Shaping a minibinder against 5-hydroxyisourate hydrolase

An arginine on one strand of 5-hydroxyisourate hydrolase from Actinomycetes is the landmark of this site, a long, positively charged side chain among leucines, aspartates and accessible backbone. Facing it is a helical minibinder of 80 residues. Every structure and outcome here is a computed view of the interface, not a laboratory measurement.

Target sequence: MVNEYTRATGPRELVSSPDGCGDMGISVEAQDAVYGRPAAGMEVRLERMADTRWVLDGKSEIGHEGHVREWLTLDLSRGLYRVVFSGERYFGALGLSSAYPEISVVFRLLGEQDASVYKIQVWLSPYSYSTNFGSRI

Starting binder: NAISKMDKIIKFVEQDKDMEILANRMARVLKKAQKEIGSELDKLIEELKEGVESGMPKEELKKRIISIYEKARAILKRAQ

Backbone model:
């Protein structure tokens, strides 16, 4: 049987950027599961664990295409991070109440050798969400 | 590489963006660069962290980021 799938599974695929764009960035995406569309305008923040506290490293909004473009080139170092999605404020502007004041996805970046871009995806509704974390080239 | 990252951050400083974020990003860039050139950047990194942690006013923090950028840039150019 020929394997028709070429998608790598596991923590990362062993492909690195060979040029000066070897910066580690993140692709942050959010989908509105109520209306089946990008969660455009949802506020997000990126925090990094520095010593014993979270420090603010980015603050933005989900764009019309469903992601935060300017974080792709942040040159993130290895460490512990979190992305926080302000879902209550987003759904409240649509006239919906939410069980979640915000949603936090905590993840570890393992280093430049593991991936050139990390991807965080969230599918949100007022009372449910799912998330996926991976690395891509 | 580190120099180009700092130059990018400085452009946002000139646009009066969120100074806390820009200070934290500068510190991250300097910390990564420190792995390659040793501890010469330690004091500059600590000055950025102190500025954020002390709740320094925006204009004062802006001046500190610019001063640290100039010093760090000079150090990194000498190390090339």
């Amino acid at each position: 049987m020929v394997n028709e799938y070429t998608r790598a599974t596991g923590p990362r695929e062993l492909v690195s950027s060979p040029d000066g764009c070897g910066d580690m960035g993140i692709s942050v995406e959010a989908q509105d599961a109520v209306y089946g569309r990008p969660a455009a305008g949802m506020e997000v923040r990126l925090e990094r664990m520095a010593d014993t506290r979270w420090v603010l490293d980015g603050k933005s909004e989900i764009g019309h295409e469903g992601h935060v473009r300017e974080w792709l080139t942040l040159d993130l170092s290895r460490g512990l991070y979190r992305v926080v999605f302000s879902g209550e404020r987003y759904f409240g502007a649509l006239g919906l109440s939410s069980a979640y004041p915000e949603i936090s996805v905590v993840f570890r970046l393992l280093g430049e050798q593991d991936a050139s871009v990390y991807k965080i995806q969230v599918w949100l509704s007022p009372y449910s969400y799912s998330t996926n974390f991976g690395s891509r080239i | 590489n580190a120099i180009s990252k700092m130059d990018k951050i400085i452009k946002f400083v000139e646009q009066d963006k969120d100074m806390e974020i820009l200070a934290n990003r500068m510190a991250r860039v300097l910390k990564k660069a420190q792995k390659e050139i040793g501890s010469e950047l330690d004091k500059l990194i600590e000055e950025l962290k102190e500025g954020v942690e002390s709740g320094m006013p925006k204009e004062e923090l802006k001046k500190r980021i610019i001063s640290i950028y100039e010093k760090a840039r000079a150090i990194l150019k000498r190390a090339q």

The binder meets the target mainly through helix 2. Its Ile21 lies along the target from Leu56 to Lys59, its Asn24 and Arg25 hydrogen-bond to strand backbone, and its Arg28 pairs with target Asp57 beside the landmark Arg48. Each trial makes one or more swaps in the parent, meaning the best design so far. Swapped residues always belong to the binder.

Trial 1 changes Ala27 to Val, Lys32 to Asn and Gln34 to Arg, all on helix 2 and none in lasting contact with the target. Set against the parent, the variant is a stronger predicted binder, and all three swaps carry forward. Val27 grazes target Arg48, the other two stay clear, and binder Lys8 gains a salt bridge to target Asp75. Either contact might help, but no single swap can take the credit.

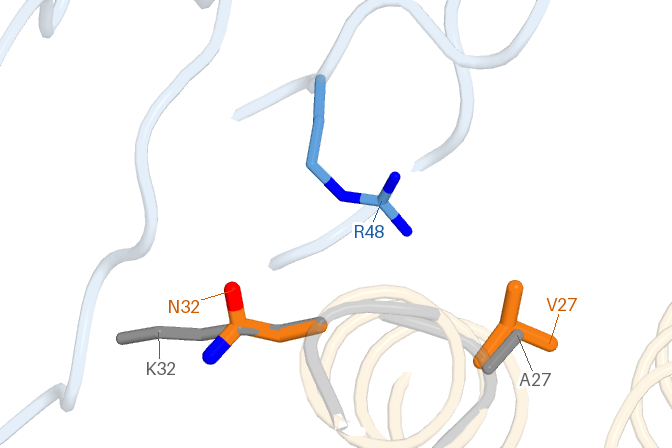
Lys32 to Asn and Ala27 to Val with target Arg48, the old binder laid onto the new pose, showing old side chains in gray, new ones in orange and target residues in blue. The close-ups each come from a single predicted structure, whose polar contacts are dashed; only those that persist from model to model count as bonds in the text.

Trial 2 changes Lys43 to Glu on helix 3 and Glu53 to Pro in a loop. Lys43 is off the interface, while Glu53 rests against target Arg53 and forms a salt bridge with it. Bearing these swaps, the design is predicted to bind more strongly and becomes the parent. Pro53 keeps the packing without the charge pair, Glu43 makes no contact, and the bridge from binder Lys8 lapses. Proline may stiffen the loop, though its effect is not isolated.

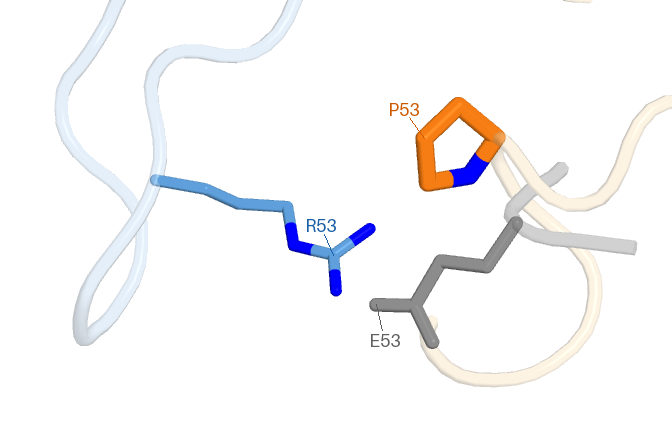
Binder Glu53 to Pro beside target Arg53.

Trial 3 changes Asn24 to Ser and Arg28 to Leu. Asn24 lies against target Val55 and Leu56, hydrogen-bonds to the Leu56 backbone, and uses its own backbone to bond with target Arg48. Arg28 bridges to target Asp57, bonds to the Asp75 backbone and leans on Arg48 and Leu76. Computed against the parent, the outcome is strongly negative for binding. No reliable bound arrangement emerges. Serine is probably too short to replace asparagine, and leucine offers neither the charge nor the hydrogen bonds of arginine.

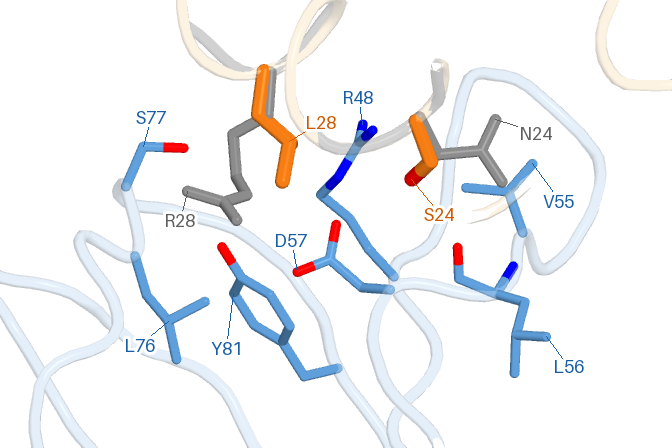
Arg28 to Leu and Asn24 to Ser laid onto the parent's pose, with target Arg48, Val55, Leu56, Asp57 and Leu76.

Trial 4 changes Glu14 to Leu on helix 1, where the glutamate has no regular target partner. The swap is predicted to be unfavorable for binding and is dropped. Leucine has no partner either, so the contacts do not explain the loss.

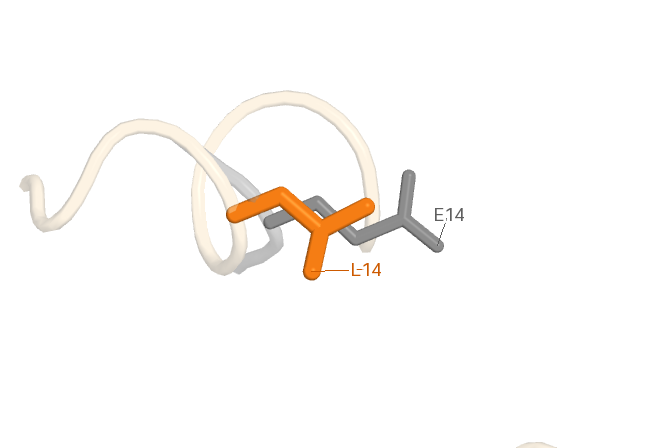
Glu14 to Leu, with no target residue near enough to draw.

Trial 5 changes Lys58 to Pro on helix 4, away from the interface. The variant is modelled as a better binder than the parent and replaces it. Pro58 does not reach the target, but binder Glu20 now settles against target Leu56, and binder Arg28 adds a hydrogen bond to the backbone of target Leu74. Proline restricts the backbone, so an indirect effect on the binder's shape is plausible.

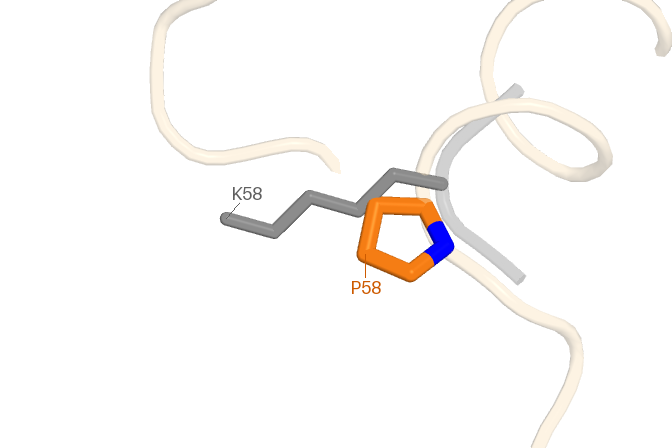
Lys58 to Pro, with no target residue in drawing range.

Trial 6 changes Glu46 to Arg, reversing a charge on helix 3 that makes no sustained target contact. Set against the parent, this variant is a weaker predicted binder and is set aside. Arg46 also stays off the target, leaving no direct explanation.

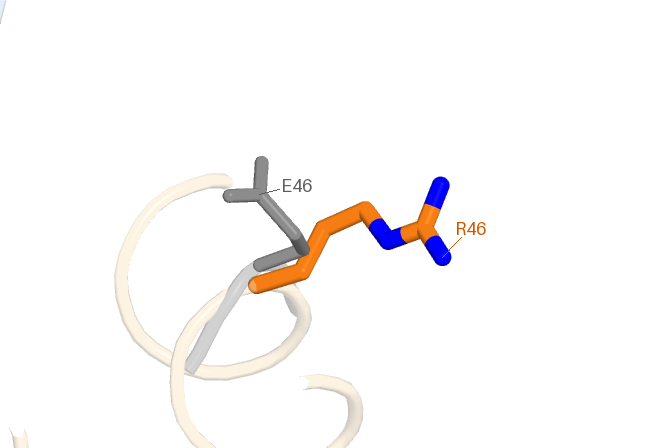
Glu46 to Arg, with no target residue close enough to show.

Trial 7 changes Glu20 to Phe, Asn24 to Val and Asn32 to Phe. Glu20 rests on target Leu56, Asn24 bonds with target Arg48 and Leu56, and Asn32 just brushes target Ser77. With these swaps, the design is expected to bind much less strongly. It docks differently, with Phe20 on target Glu65 and Arg69, Val24 on target Leu72, and Phe32 free. Valine's side chain cannot hydrogen-bond, which may help dislodge the helix, although the phenylalanines could also contribute.

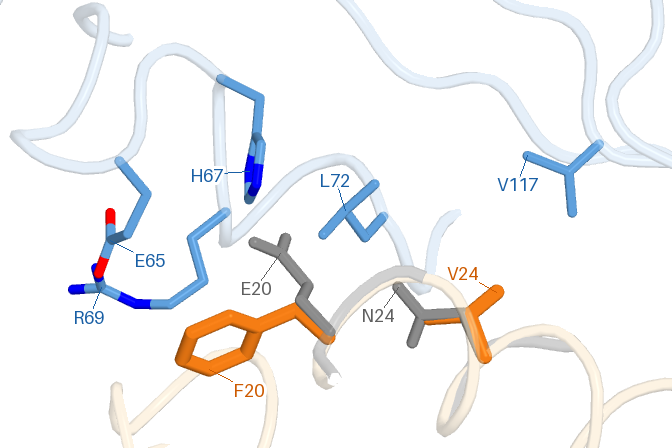
Asn24 to Val and Glu20 to Phe, the old binder laid onto the new pose, with target Glu65, Arg69 and Leu72.

Trial 8 returns Pro53 to Glu and changes the binder's own Leu76 to Ile on helix 4. The proline lies against target Arg53, and the leucine has no target contact. The computed outcome is negative for binding, so the parent stays. Glu53 only skims Arg53 without restoring the salt bridge, Ile76 stays clear, and binder Arg28 loses its bond to target Leu74. This agrees with trial 2 in suggesting a preference for proline, but both trials include a second swap.

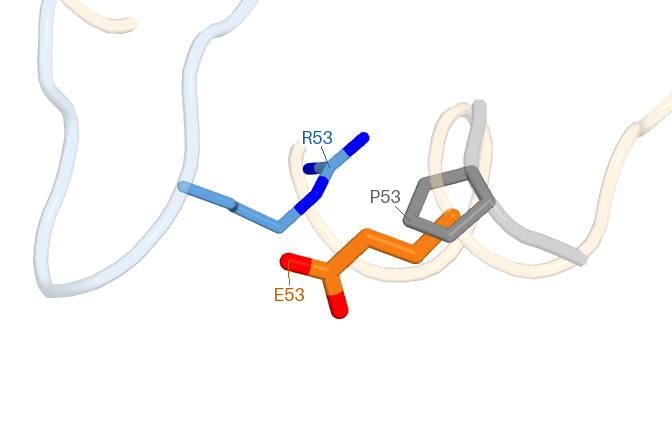
Binder Pro53 to Glu near target Arg53, the old binder laid onto the new pose.

Trial 9 changes Phe12 to Gln on helix 1 and Lys31 to Asp on helix 2. Phe12 is outside the interface, while Lys31 forms a salt bridge with target Asp51 and sits near the like charge of target Arg48. The pair is predicted to be favorable for binding and carries forward. Neither new residue holds a target contact. Binder Arg25 now packs against target Asp57, and binder Arg28 gains packing with target Ser77 while losing its bond to Leu74. Relieving repulsion near Arg48 may outweigh the lost bridge, though Gln12 could also matter.

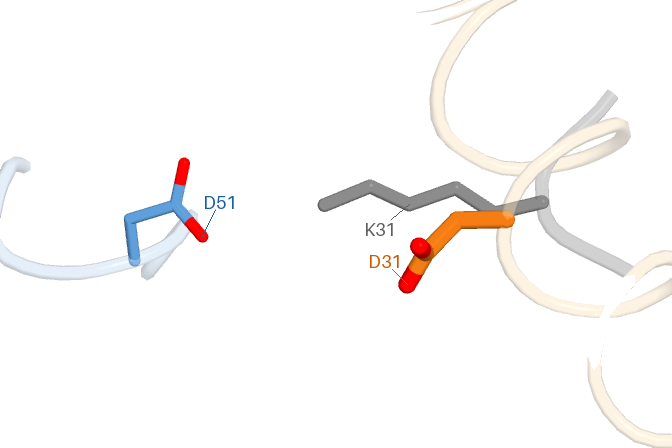
Lys31 to Asp with target Asp51.

Trial 10 changes Val27 to Glu and Arg28 to Asp. Val27 lightly touches target Arg48, and Arg28 reaches from target Arg48 and Asp57 to the loop at Asp75, Leu76 and Ser77. The variant is modelled as a far worse binder than the parent. Asp28 forms a salt bridge with Arg48 and a hydrogen bond with Ser77, but the links to Asp57 and Asp75 disappear, and Glu27 lands near the negative target Asp51. Pairing with the landmark arginine seems a poor trade when its neighbors are acidic.

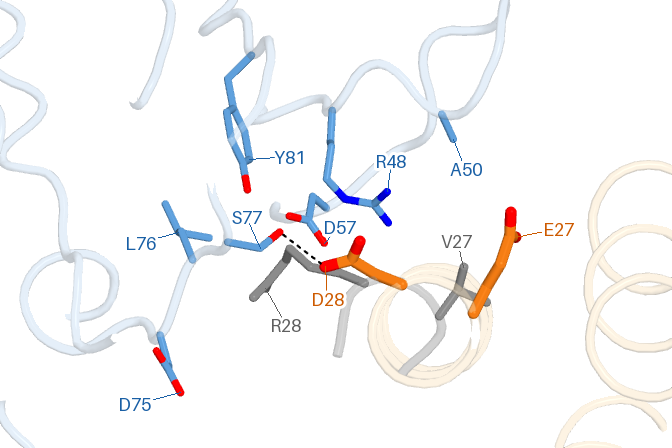
Arg28 to Asp and Val27 to Glu among target Arg48, Asp57, Asp75, Leu76 and Ser77.

Trial 11 changes Glu20 to Lys, Arg25 to Glu and Arg28 to Lys. Glu20 grazes target Leu56, Arg25 rests on target Asp57 and bonds to its backbone, and Arg28 links that aspartate to the target's loop. Set against the parent, the variant is a much weaker predicted binder, with no dependable pose. Glu25 may repel Asp57, and Lys28 keeps the charge but lacks arginine's broad hydrogen-bonding head.

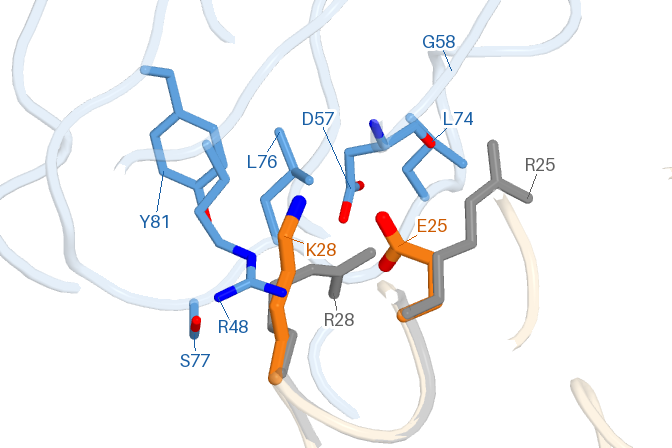
Arg28 to Lys and Arg25 to Glu laid onto the parent's pose, with target Arg48, Asp57, Leu74, Leu76 and Ser77.

Trial 12 changes Lys5 to Tyr on helix 1, along with Arg25 to His and Asn32 to His. The old residues touch target Asp75, Asp57 and Ser77, respectively. Bearing these swaps, the design is predicted to bind far less strongly. Tyr5 meets target Leu74, His25 keeps the Asp57 backbone bond and touches target Thr73, and His32 is free. The pose shifts, parting binder Asn24 from target Arg48 and binder Arg28 from target Leu76 and Ser77. Keeping one bond apparently cannot make up for displacing the helix.

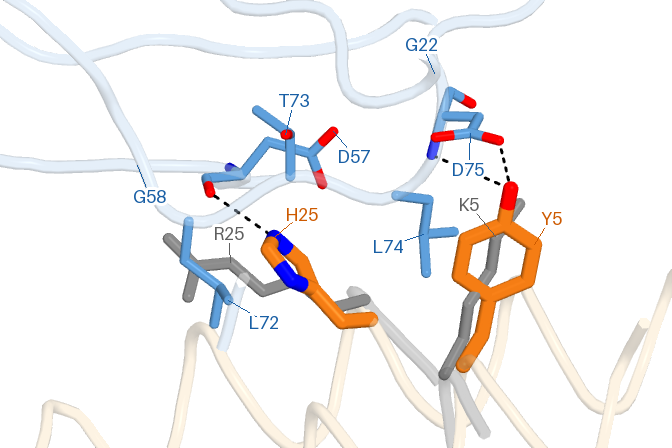
Arg25 to His and Lys5 to Tyr with target Asp57, Thr73, Leu74 and Asp75.

Trial 13 changes Glu20 to Leu, where the glutamate only skims target Leu56. The swap is computed to be unfavorable for binding. Leu20 makes no lasting contact, so it may simply leave a greasy side chain exposed to water.

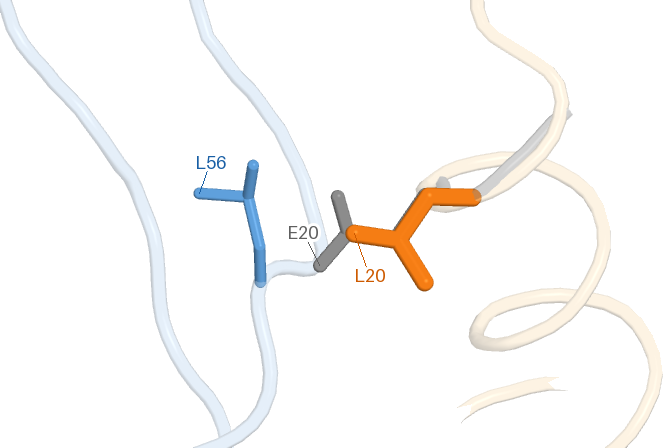
Glu20 to Leu near target Leu56.

Trial 14 changes Glu20 to Pro and Ile21 to Lys. Glu20 brushes target Leu56, while Ile21 covers target Leu56, Asp57, Gly58 and Lys59. The variant is expected to be a far worse binder than the parent, and it cannot be placed with confidence. Lysine would bring a like charge toward Lys59, and proline may disturb helix 2.

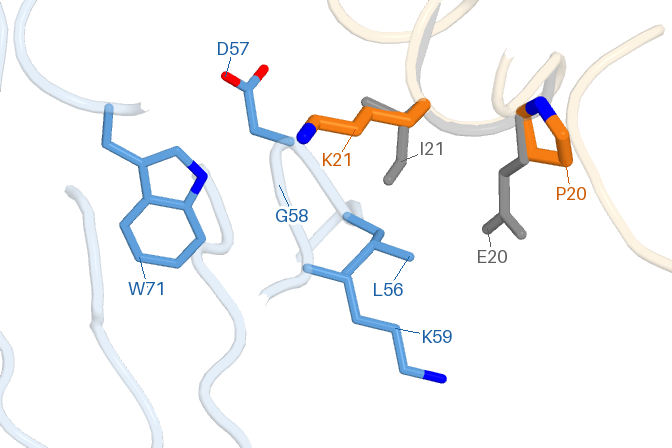
Ile21 to Lys and Glu20 to Pro laid onto the parent's pose, with target Leu56 through Lys59 and Trp71.

Trial 15 changes Lys5 to Ala and Asn24 to Arg. Lys5 leans on target Asp75, and Asn24 fits against target Arg48, Val55 and Leu56. Compared with the parent, this is a much weaker predicted binder, lacking any convincing pose. Arginine is probably too bulky for the asparagine's place and may repel Arg48, although losing Lys5 could add to the cost.

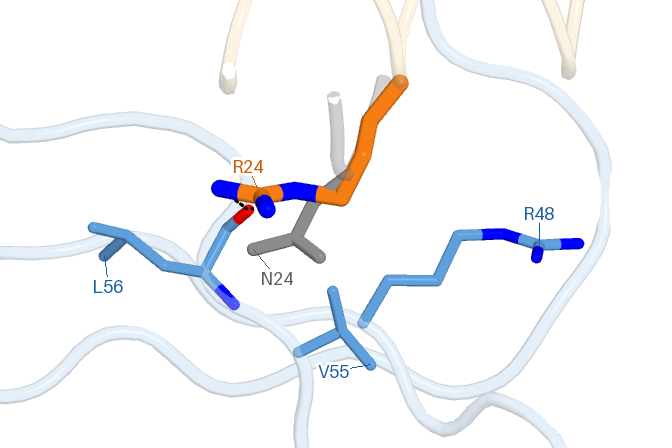
Asn24 to Arg with target Arg48, Val55 and Leu56.

Trial 16 changes Ile21 to Arg and Arg25 to Val. The isoleucine lies along target Leu56 to Lys59, and the arginine bonds to the backbone of target Asp57. Carrying both swaps, the design is modelled to bind much less strongly, and its placement is uncertain. The chemistry seems reversed, with a charge where nonpolar packing was and a nonpolar group where a hydrogen-bond donor was.

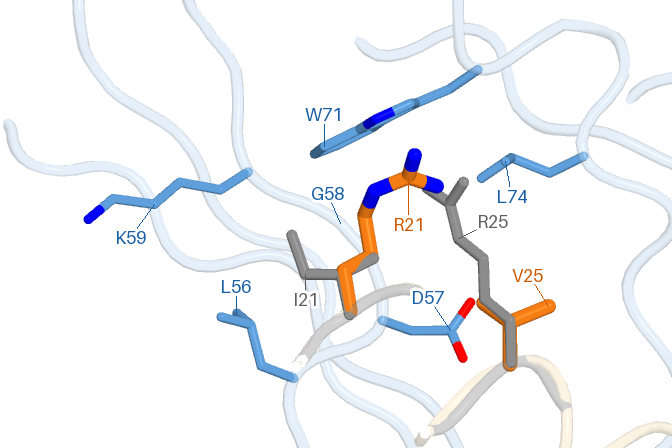
Ile21 to Arg and Arg25 to Val laid onto the parent's pose, with target Leu56 through Lys59, Trp71 and Leu74.

Trial 17 changes Ser4 to Tyr on helix 1 and Ile21 to Gly. Ser4 has no target partner, whereas Ile21 covers the strand around target Gly58. The computed outcome is strongly negative for binding. Tyr4 stays free, and Gly21 hardly reaches the strand. The binder slides, bringing its Asp18 onto target Lys59 and its Asp16 near the like charge of target Glu70. Its Asn24 loses the bond to target Arg48, and its Arg28 loses target Asp75 and Leu76. Isoleucine's bulk probably helps seat the whole helix.

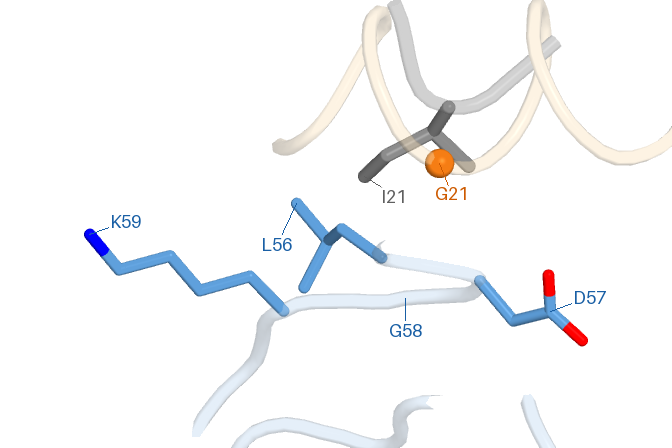
Ile21 to Gly over target Leu56, Asp57, Gly58 and Lys59.

Trial 18 changes only Arg25 to Met, replacing the residue that lies on target Asp57 and bonds to its backbone. The swap is predicted to be highly unfavorable for binding, and no trustworthy pose remains. Here the loss belongs to one position. Methionine is long but uncharged and has no side-chain donor, which suggests that length alone is not enough.

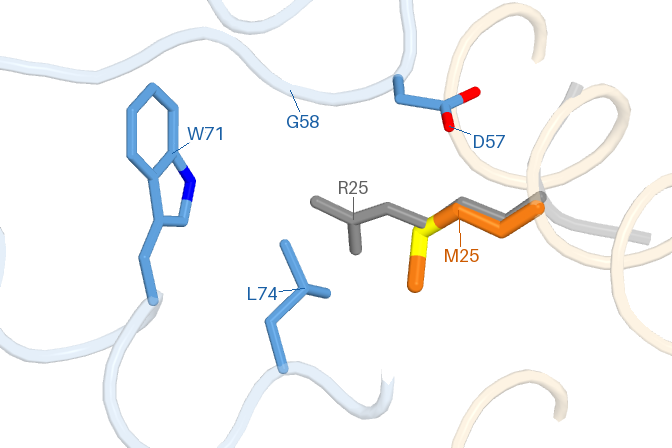
Arg25 to Met with target Asp57, Gly58, Trp71 and Leu74.

The best design overall comes from trial 9 and carries Phe12 to Gln, Ala27 to Val, Lys31 to Asp, Lys32 to Asn, Gln34 to Arg, Lys43 to Glu, Glu53 to Pro and Lys58 to Pro. It is predicted to bind far better than the start, with a confidently modelled interface.

Final binder: NAISKMDKIIKQVEQDKDMEILANRMVRVLDNARKEIGSELDELIEELKEGVPSGMPPEELKKRIISIYEKARAILKRAQ

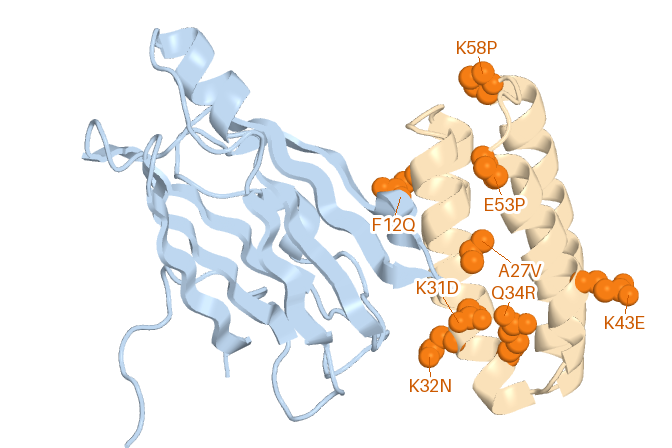
The final complex, with the target in pale blue, the binder in pale orange and side chains that differ from the start as orange spheres.

The predictions favor a binder helix that presents four residues to this target. Position 21 wants a nonpolar side chain such as isoleucine over target Leu56 to Lys59, and position 24 a compact amide that bonds to the Leu56 backbone. Position 25 wants arginine at the backbone of target Asp57, and position 28 another arginine joining Asp57 to the target's loop at Asp75 to Ser77. Only Arg25 is tested alone, but every variant that alters any of the four fares far worse. Around them, binder Lys5 and Lys8 meet target Asp75, binder Asn32 touches target Ser77, and binder Lys49 pairs with target Asp51.

The predicted gains come from outside that core, with proline at binder position 58 and, less certainly, proline at 53 and removal of the positive charge at 31. The predictions disfavor acids in place of the core arginines, a charge or glycine at 21, replacement of Asn24, leucine at 14 or 20, and arginine at 46. They favor keeping the close fit to the target's backbone over adding a salt bridge at its expense.